# Side-chain edits in a minibinder against a Limosilactobacillus ingluviei NAD(P)H-binding protein

Target, an NAD(P)H-binding protein from Limosilactobacillus ingluviei: MSKKMVILGAAGQIARQLTVRLLAETDLNLVLYGRHVSQRLARWAANDRVTLVDGDFQDQARLQAALVGTDWSI

Starting binder: LPSPELRKKALKFARDAVKEAKKSGKIIKYESKDYPDFSFEILELSYKNGIFILGIVYKNSDLSVFAFIDDEEDAIRVIHLLVLFDPNN

This is the structural model for those sequences.
């Protein structure tokens, strides 16, 4: 069973470096949350372990949904 | 649903934690044993180069969250939500 990590502010410089390392070195499933991440992190859109969620930090409902998770089984 | 008292307690925590992170310049940890009303443990909260960095895990869950937040008010909002969150409810 693969573990899940949610990254908030995922398009930032530090977060991008972390994402590369986590996907290369672990089996984690990642939820990448942030403004315009579907565009800014499009390189990961086809990766089975990555879910991209566009949102800001004021959208409490969207943040909650990212934490609970969507069905990302194939 | 968290009680109004728990929500108020969580908001005060979030505000105090953000203030401490800015003042300290160090990595701050918040252990679950000191906050029994909640299910979180904060493994890292720091403020460096204009960015709040938060690492948080939860009791009886494989969920982990890292957050990179460049605004103080947003940091308070995010910490408030994450402290109240319980992945087992």
């Amino acid at each position: 069973m693969s573990k899940k990590m949610v990254i908030l502010g995922a398009a930032g410089q530090i977060a991008r470096q972390l994402t590369v390392r986590l996907l290369a070195e672990t089996d984690l499933n990642l939820v990448l949350y942030g403004r315009h991440v579907s565009q800014r992190l499009a390189r990961w859109a086809a990766n089975d372990r990555v879910t991209l969620v566009d949102g800001d930090f004021q959208d409490q409902a969207r943040l909650q949904a990212a934490l609970v998770g969507t069905d990302w089984s194939i | 649903l968290p009680s109004p008292e728990l929500r108020k307690k969580a908001l005060k925590f979030a505000r105090d934690a953000v203030k401490e992170a800015k003042k300290s310049g160090k990595i701050i940890k918040y252990e679950s044993k000191d906050y029994p009303d909640f299910s979180f443990e904060i493994l890292e909260l720091s403020y460096k180069n204009g960015i709040f960095i938060l690492g948080i895990v939860y009791k009886n869950s494989d969920l982990s969250v890292f957050a990179f937040i460049d605004d103080e008010e947003d940091a308070i909002r995010v910490i408030h939500l994450l402290v109240l969150f319980d992945p087992n409810n």

Every structure and binding outcome described here is a computational prediction, not a measurement.

## Candidate 1: F68E

F68, on the binder's fourth strand, packs against target I7, I14, A15 and L18 and makes a backbone hydrogen bond with target L8. With F68E, predicted affinity falls sharply, and the starting design remains the reference.

The binder adopts a different pose, with E68 touching target L67 and pairing with the backbone of target K4. In this sequence, glutamate apparently fails to replace the ring as an anchor.

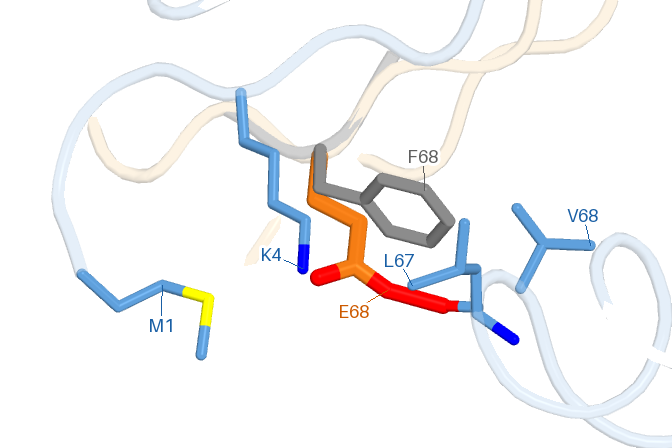
F68E near target M1, K4, L67 and V68, with the old binder laid onto the new pose (old side chain gray, new orange, target residues blue). Only one of the repeated predictions is pictured each time, with dashes for its possible hydrogen bonds; only those that persist from model to model count as bonds in the text.

## Candidate 2: D62N

D62, in the loop before the binder's fourth strand, rests against target K3. Were the binder to take on D62N, the expected result would be better binding. This candidate becomes the reference.

N62 keeps the contact and adds a backbone hydrogen bond with target K4. The small, neutral amide may suit a loop shape that extends the pairing between the two strands.

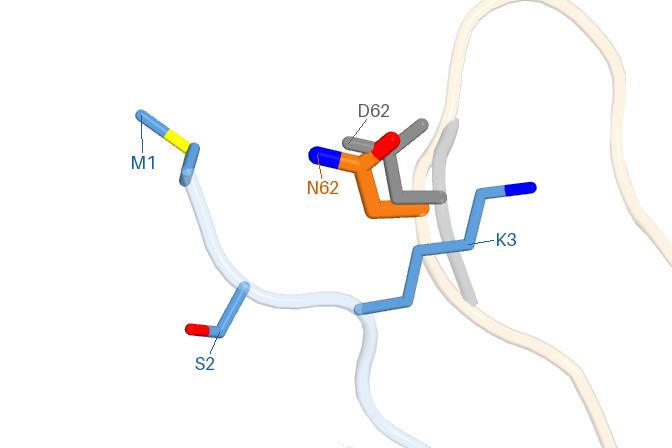
D62N beside target M1, S2 and K3.

## Candidate 3: H80Q

H80, on the binder's second helix, has no consistent contact with the target. Relative to the reference, H80Q is predicted to bind about the same, and it is not kept.

Q80 also makes no lasting contact, which probably explains the tolerance. Binder R77 loses its contact with target Q58 at no evident cost.

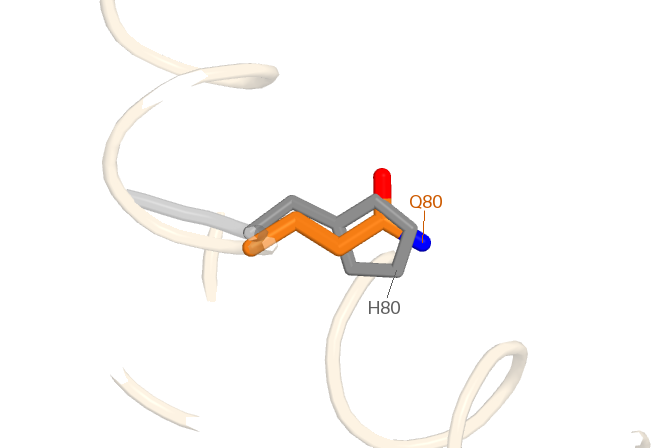
H80Q, with no target residue close enough to be drawn.

## Candidate 4: F68K

This edit replaces the binder ring that lies against target I7, I14, A15 and L18 with lysine. F68K seems to hurt predicted binding badly and is discarded.

The pose changes, and the backbone of K68 bonds to target K4 instead of L8. A flexible, positively charged side chain is probably a poor match for the site the ring occupied.

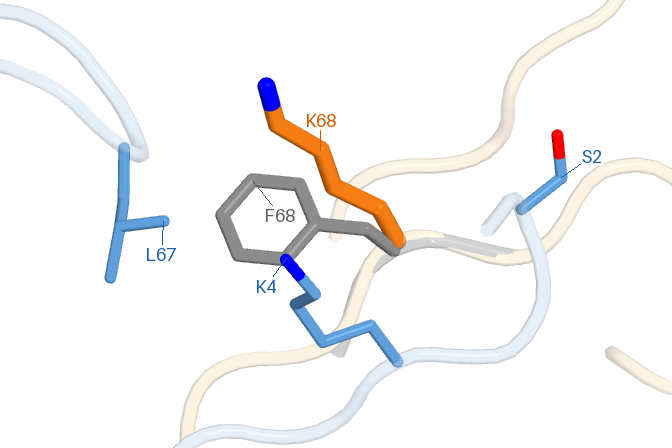
F68K near target S2, K4 and L67, with the old binder laid onto the new pose.

## Candidate 5: N62H

Binder N62 touches target K3 and bonds to the backbone of target K4. Following N62H, computed affinity decreases, so asparagine stays.

H62 makes the same contacts, which therefore do not explain the loss. The larger ring may fit the loop less comfortably.

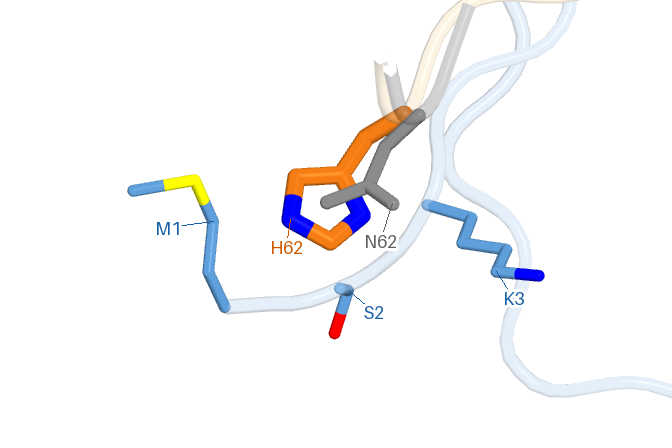
N62H beside target M1, S2 and K3.

## Candidate 6: F85S

F85, in the loop after the binder's second helix, covers target Q64, L67 and V68. With F85S, predicted affinity worsens, and the reference stands.

S85 only grazes target Q64 and L67, and binder L81 loses its contact with target Q60. Serine is probably too small and polar to cover this largely hydrophobic helix surface.

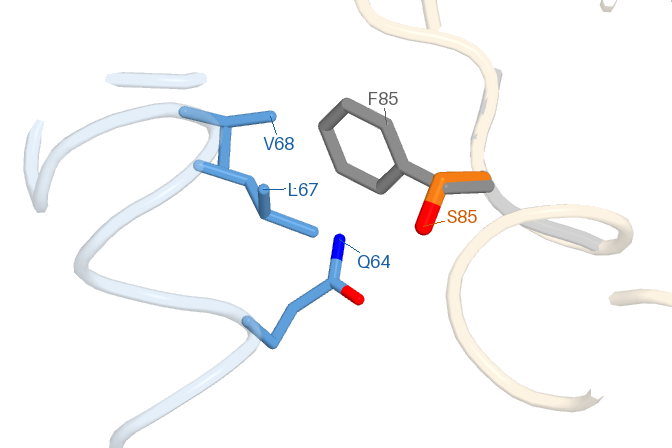
F85S with target Q64, L67 and V68.

## Candidate 7: F85W

Here the same binder ring, lying on target Q64, L67 and V68, is enlarged. Were the binder to carry F85W, its predicted binding would be essentially unchanged. The edit is not adopted.

W85 covers the same residues, while binder L81 trades target Q60 for Q64 and L67. Together with the serine result, this suggests that the patch favors a large hydrophobic side chain and that phenylalanine is large enough.

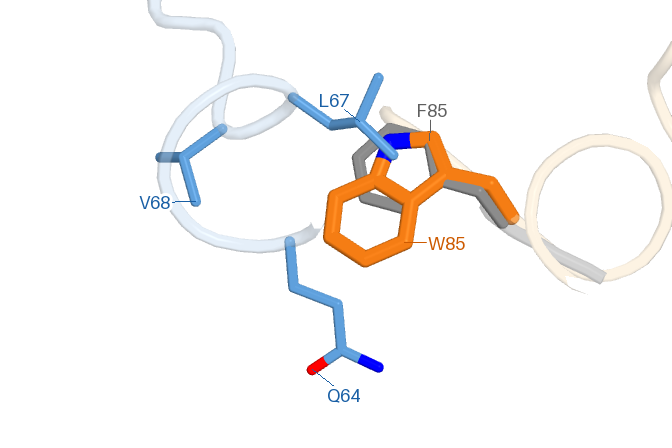
F85W with target Q64, L67 and V68.

## Candidate 8: F68L

An aliphatic side chain now replaces binder F68, which packs on target I7, I14, A15 and L18. F68L is expected to bind about as well as the reference, which is retained.

L68 keeps the backbone bond with target L8 and touches target I14 and A15, but not I7 or L18. Binder F66 also loses target M5. The ring itself thus appears dispensable if its replacement still engages the start of this target helix.

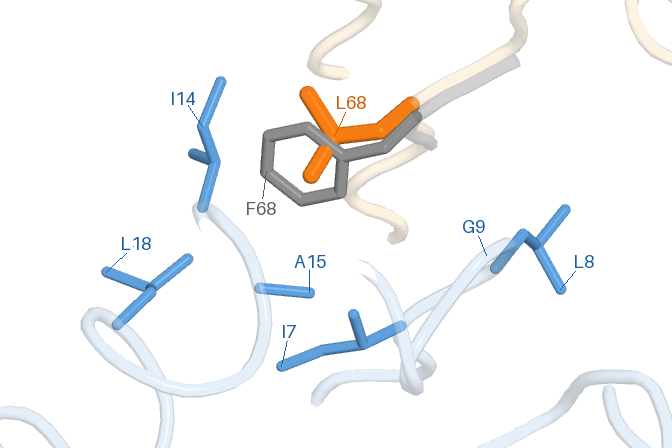
F68L among target I7, L8, G9, I14, A15 and L18.

## Candidate 9: V65I

V65, on the binder's fourth strand, packs against target V6 and L8. The V65I edit seems to weaken modelled binding and is dropped.

I65 keeps these contacts and also reaches target L67, so lost contact is not the explanation. The added methyl group may crowd a space that valine already fills.

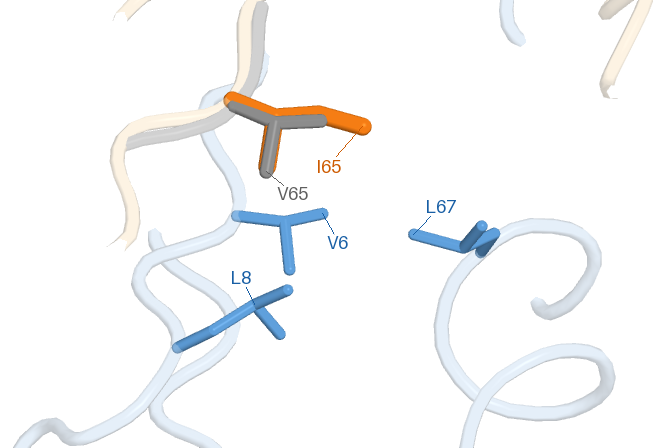
V65I with target V6, L8 and L67.

## Candidate 10: A67Q

A67, further along the same binder strand, sits against target L8. Following A67Q, predicted affinity decreases steeply, and alanine is retained.

No reliable pose emerges, so new contacts cannot be assigned. Plausibly, a long polar side chain cannot fit where a methyl group meets the target's leucine.

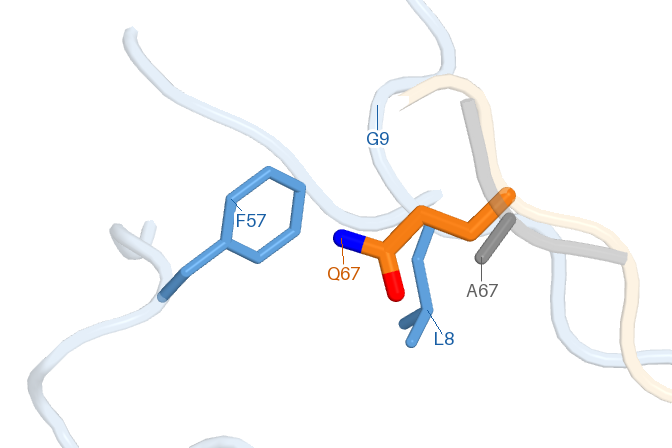
A67Q near target L8, G9 and F57, with the variant laid onto the earlier design's pose.

## Candidate 11: V78F

V78, on the binder's second helix, packs against target F57. With V78F, computed affinity is far worse, and the reference is unchanged.

The placement of this binder is also uncertain. Since both side chains are hydrophobic, size is the likely problem: there may be no room for another ring beside target F57.

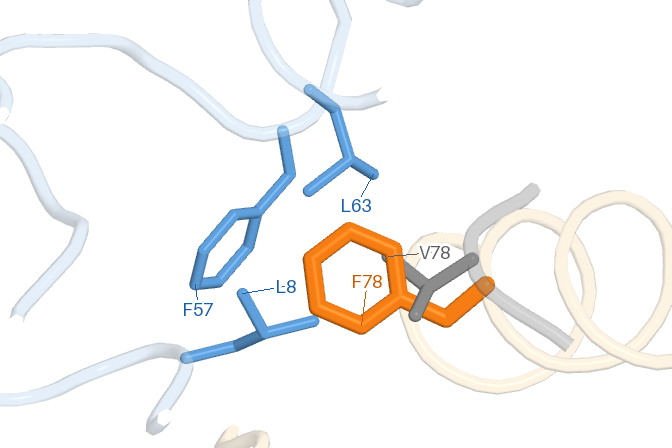
V78F near target L8, F57 and L63.

## Candidate 12: F68E

The edit from candidate 1 is now made in a binder carrying N62, where F68 still packs on target I7, I14, A15 and L18. Were this binder to take on F68E, predicted binding would improve. The resulting D62N/F68E design becomes the reference.

E68 keeps the backbone bond with target L8, touches target G12 and I14, and hydrogen-bonds to the backbone of target Q13, I14 and A15. These residues begin a helix, where free backbone NH groups are natural partners for a carboxylate. Binder I53 gains contact with target I14, and binder F66 exchanges target M5 for A15.

Only D62N separates this candidate from candidate 1. The extra strand pairing at N62 may hold the binder in register so that glutamate can cap the helix.

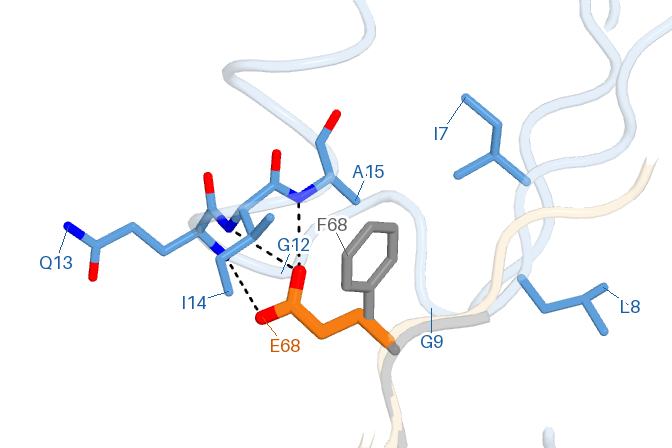
F68E among target I7, L8, G9, G12, Q13, I14 and A15.

## Candidate 13: L63I

L63, on the binder's fourth strand, lies against target K4. Relative to the reference, L63I is predicted to bind similarly, and it is not carried forward.

I63 only brushes target K4 and L67. Binder L81 gains target L67, while binder V65 loses target V6 and binder F85 loses target V68. These small rearrangements may roughly cancel.

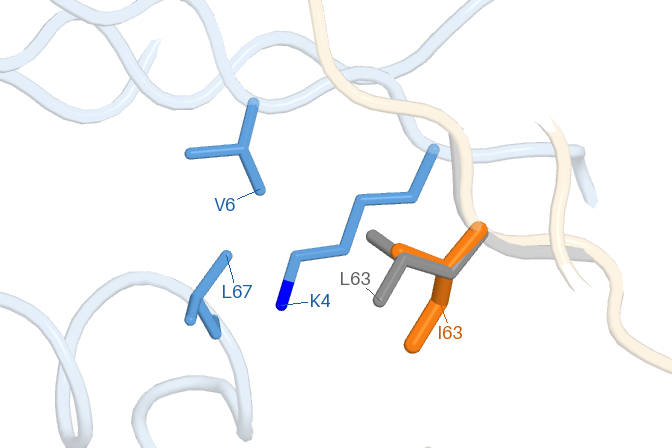
L63I with target K4, V6 and L67.

## Candidate 14: E68N

Binder E68 bonds to the backbone of target L8 and caps the helix at target Q13, I14 and A15. The E68N edit seems to damage predicted binding severely, so glutamate stays.

In a different pose, N68 pairs with the backbone of target K4 and touches target V68. Short and neutral, asparagine probably offers neither glutamate's charged cap nor the hydrophobic packing of phenylalanine or leucine.

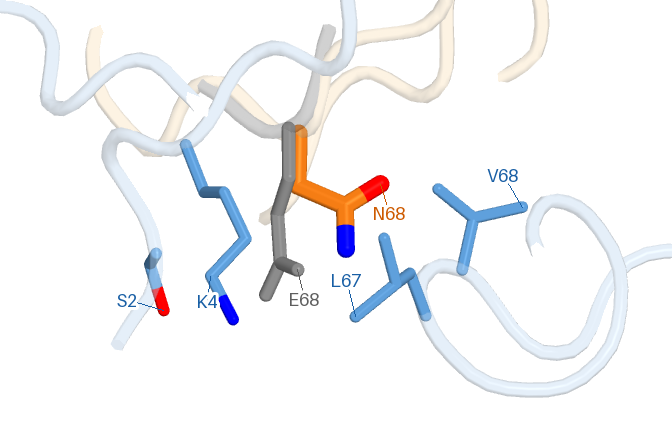
E68N near target S2, K4, L67 and V68, with the old binder laid onto the new pose.

## Candidate 15: D74L

D74, on the binder's second helix, touches target F57. Following D74L, modelled affinity decreases greatly, and the edit is rejected.

The binder docks differently, with L74 against target K3. Leucine might seem a natural neighbor for an aromatic ring, and the original contact does not explain the loss. Aspartate may help shape this part of the binder.

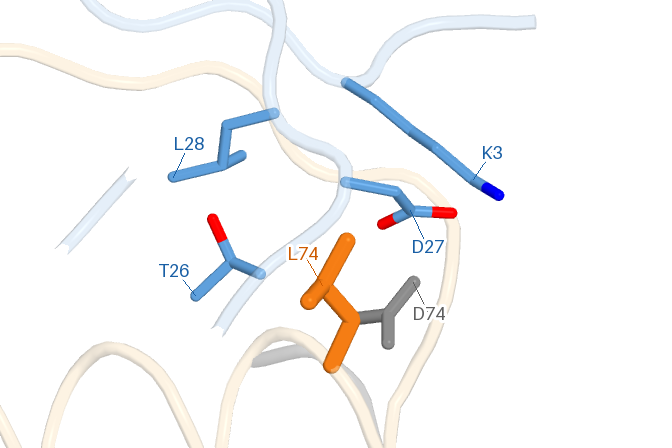
D74L near target K3, T26, D27 and L28, with the old binder laid onto the new pose.

## Candidate 16: S64W

S64, on the binder's fourth strand, makes backbone hydrogen bonds with target K4 and V6. With S64W, predicted affinity is roughly maintained, and the reference stays as it is.

W64 preserves these bonds and adds packing on target K3 and M5, while binder V65 exchanges target V6 for L67. This position appears to contribute mainly through its backbone.

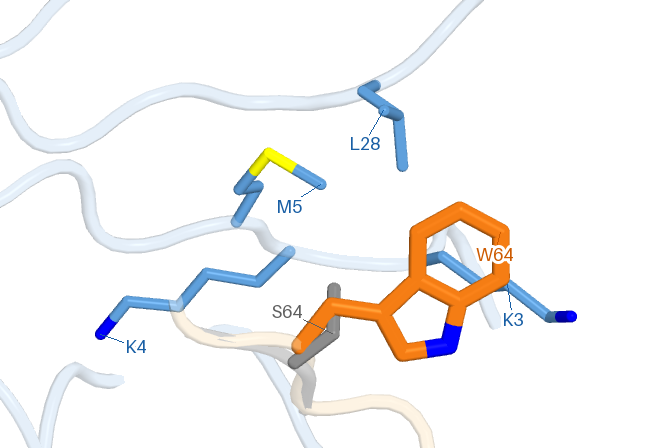
S64W with target K3, K4, M5 and L28.

## Candidate 17: N62L

Binder N62, which touches target K3 and pairs with the backbone of target K4, is replaced by a hydrophobic residue. Were the binder to take on N62L, the expected result would be a large loss of binding. Asparagine is kept.

L62 retains these contacts, but the pose shifts. Since histidine and leucine both fare worse, removing aspartate's charge is not enough. Asparagine's compact polar shape probably suits the loop.

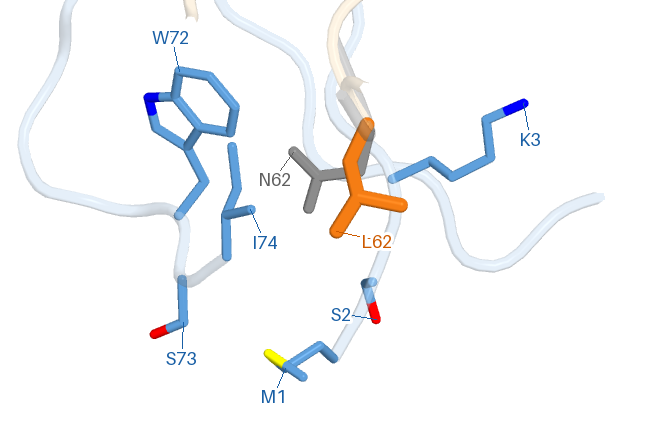
N62L near target M1, S2, K3, W72, S73 and I74.

## What the predictions favor

The best design carries D62N/F68E. It has a confidently modelled interface and is predicted to bind far better than the starting binder.

Final binder: LPSPELRKKALKFARDAVKEAKKSGKIIKYESKDYPDFSFEILELSYKNGIFILGIVYKNSNLSVFAEIDDEEDAIRVIHLLVLFDPNN

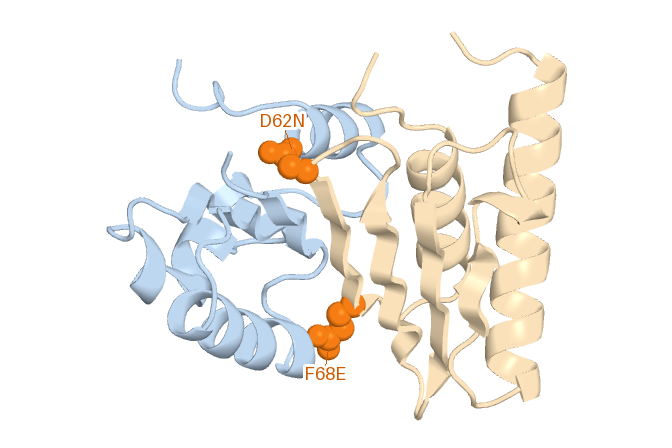
The whole final complex, with the target pale blue, the binder pale orange and the side chains that differ from the start as orange spheres.

The predictions favor a binder strand that pairs with the target's backbone at K4, V6 and L8 and is secured at both ends. At binder position 62, asparagine does best. At position 68, glutamate does best, capping the target helix at Q13 to A15, but only when accompanied by N62. Phenylalanine and leucine are workable hydrophobic alternatives there, whereas lysine and asparagine disrupt the pose.

Between these ends, binder V65 and A67 are best left small against target V6 and L8, while binder F66 packs on target I7, A15 and L18. On the binder's second helix, the models prefer D74 and a compact V78 beside target F57. Binder L81 and L82 meet target L63 and L67, and position 85 calls for a large hydrophobic side chain, such as phenylalanine or tryptophan, over target L67 and V68.

Binder positions 63, 64 and 80 tolerate the edits tried, without predicted gain. The changes to avoid are extra bulk at 65, 67 or 78, histidine or leucine at 62, leucine at 74, and a small polar residue at 85.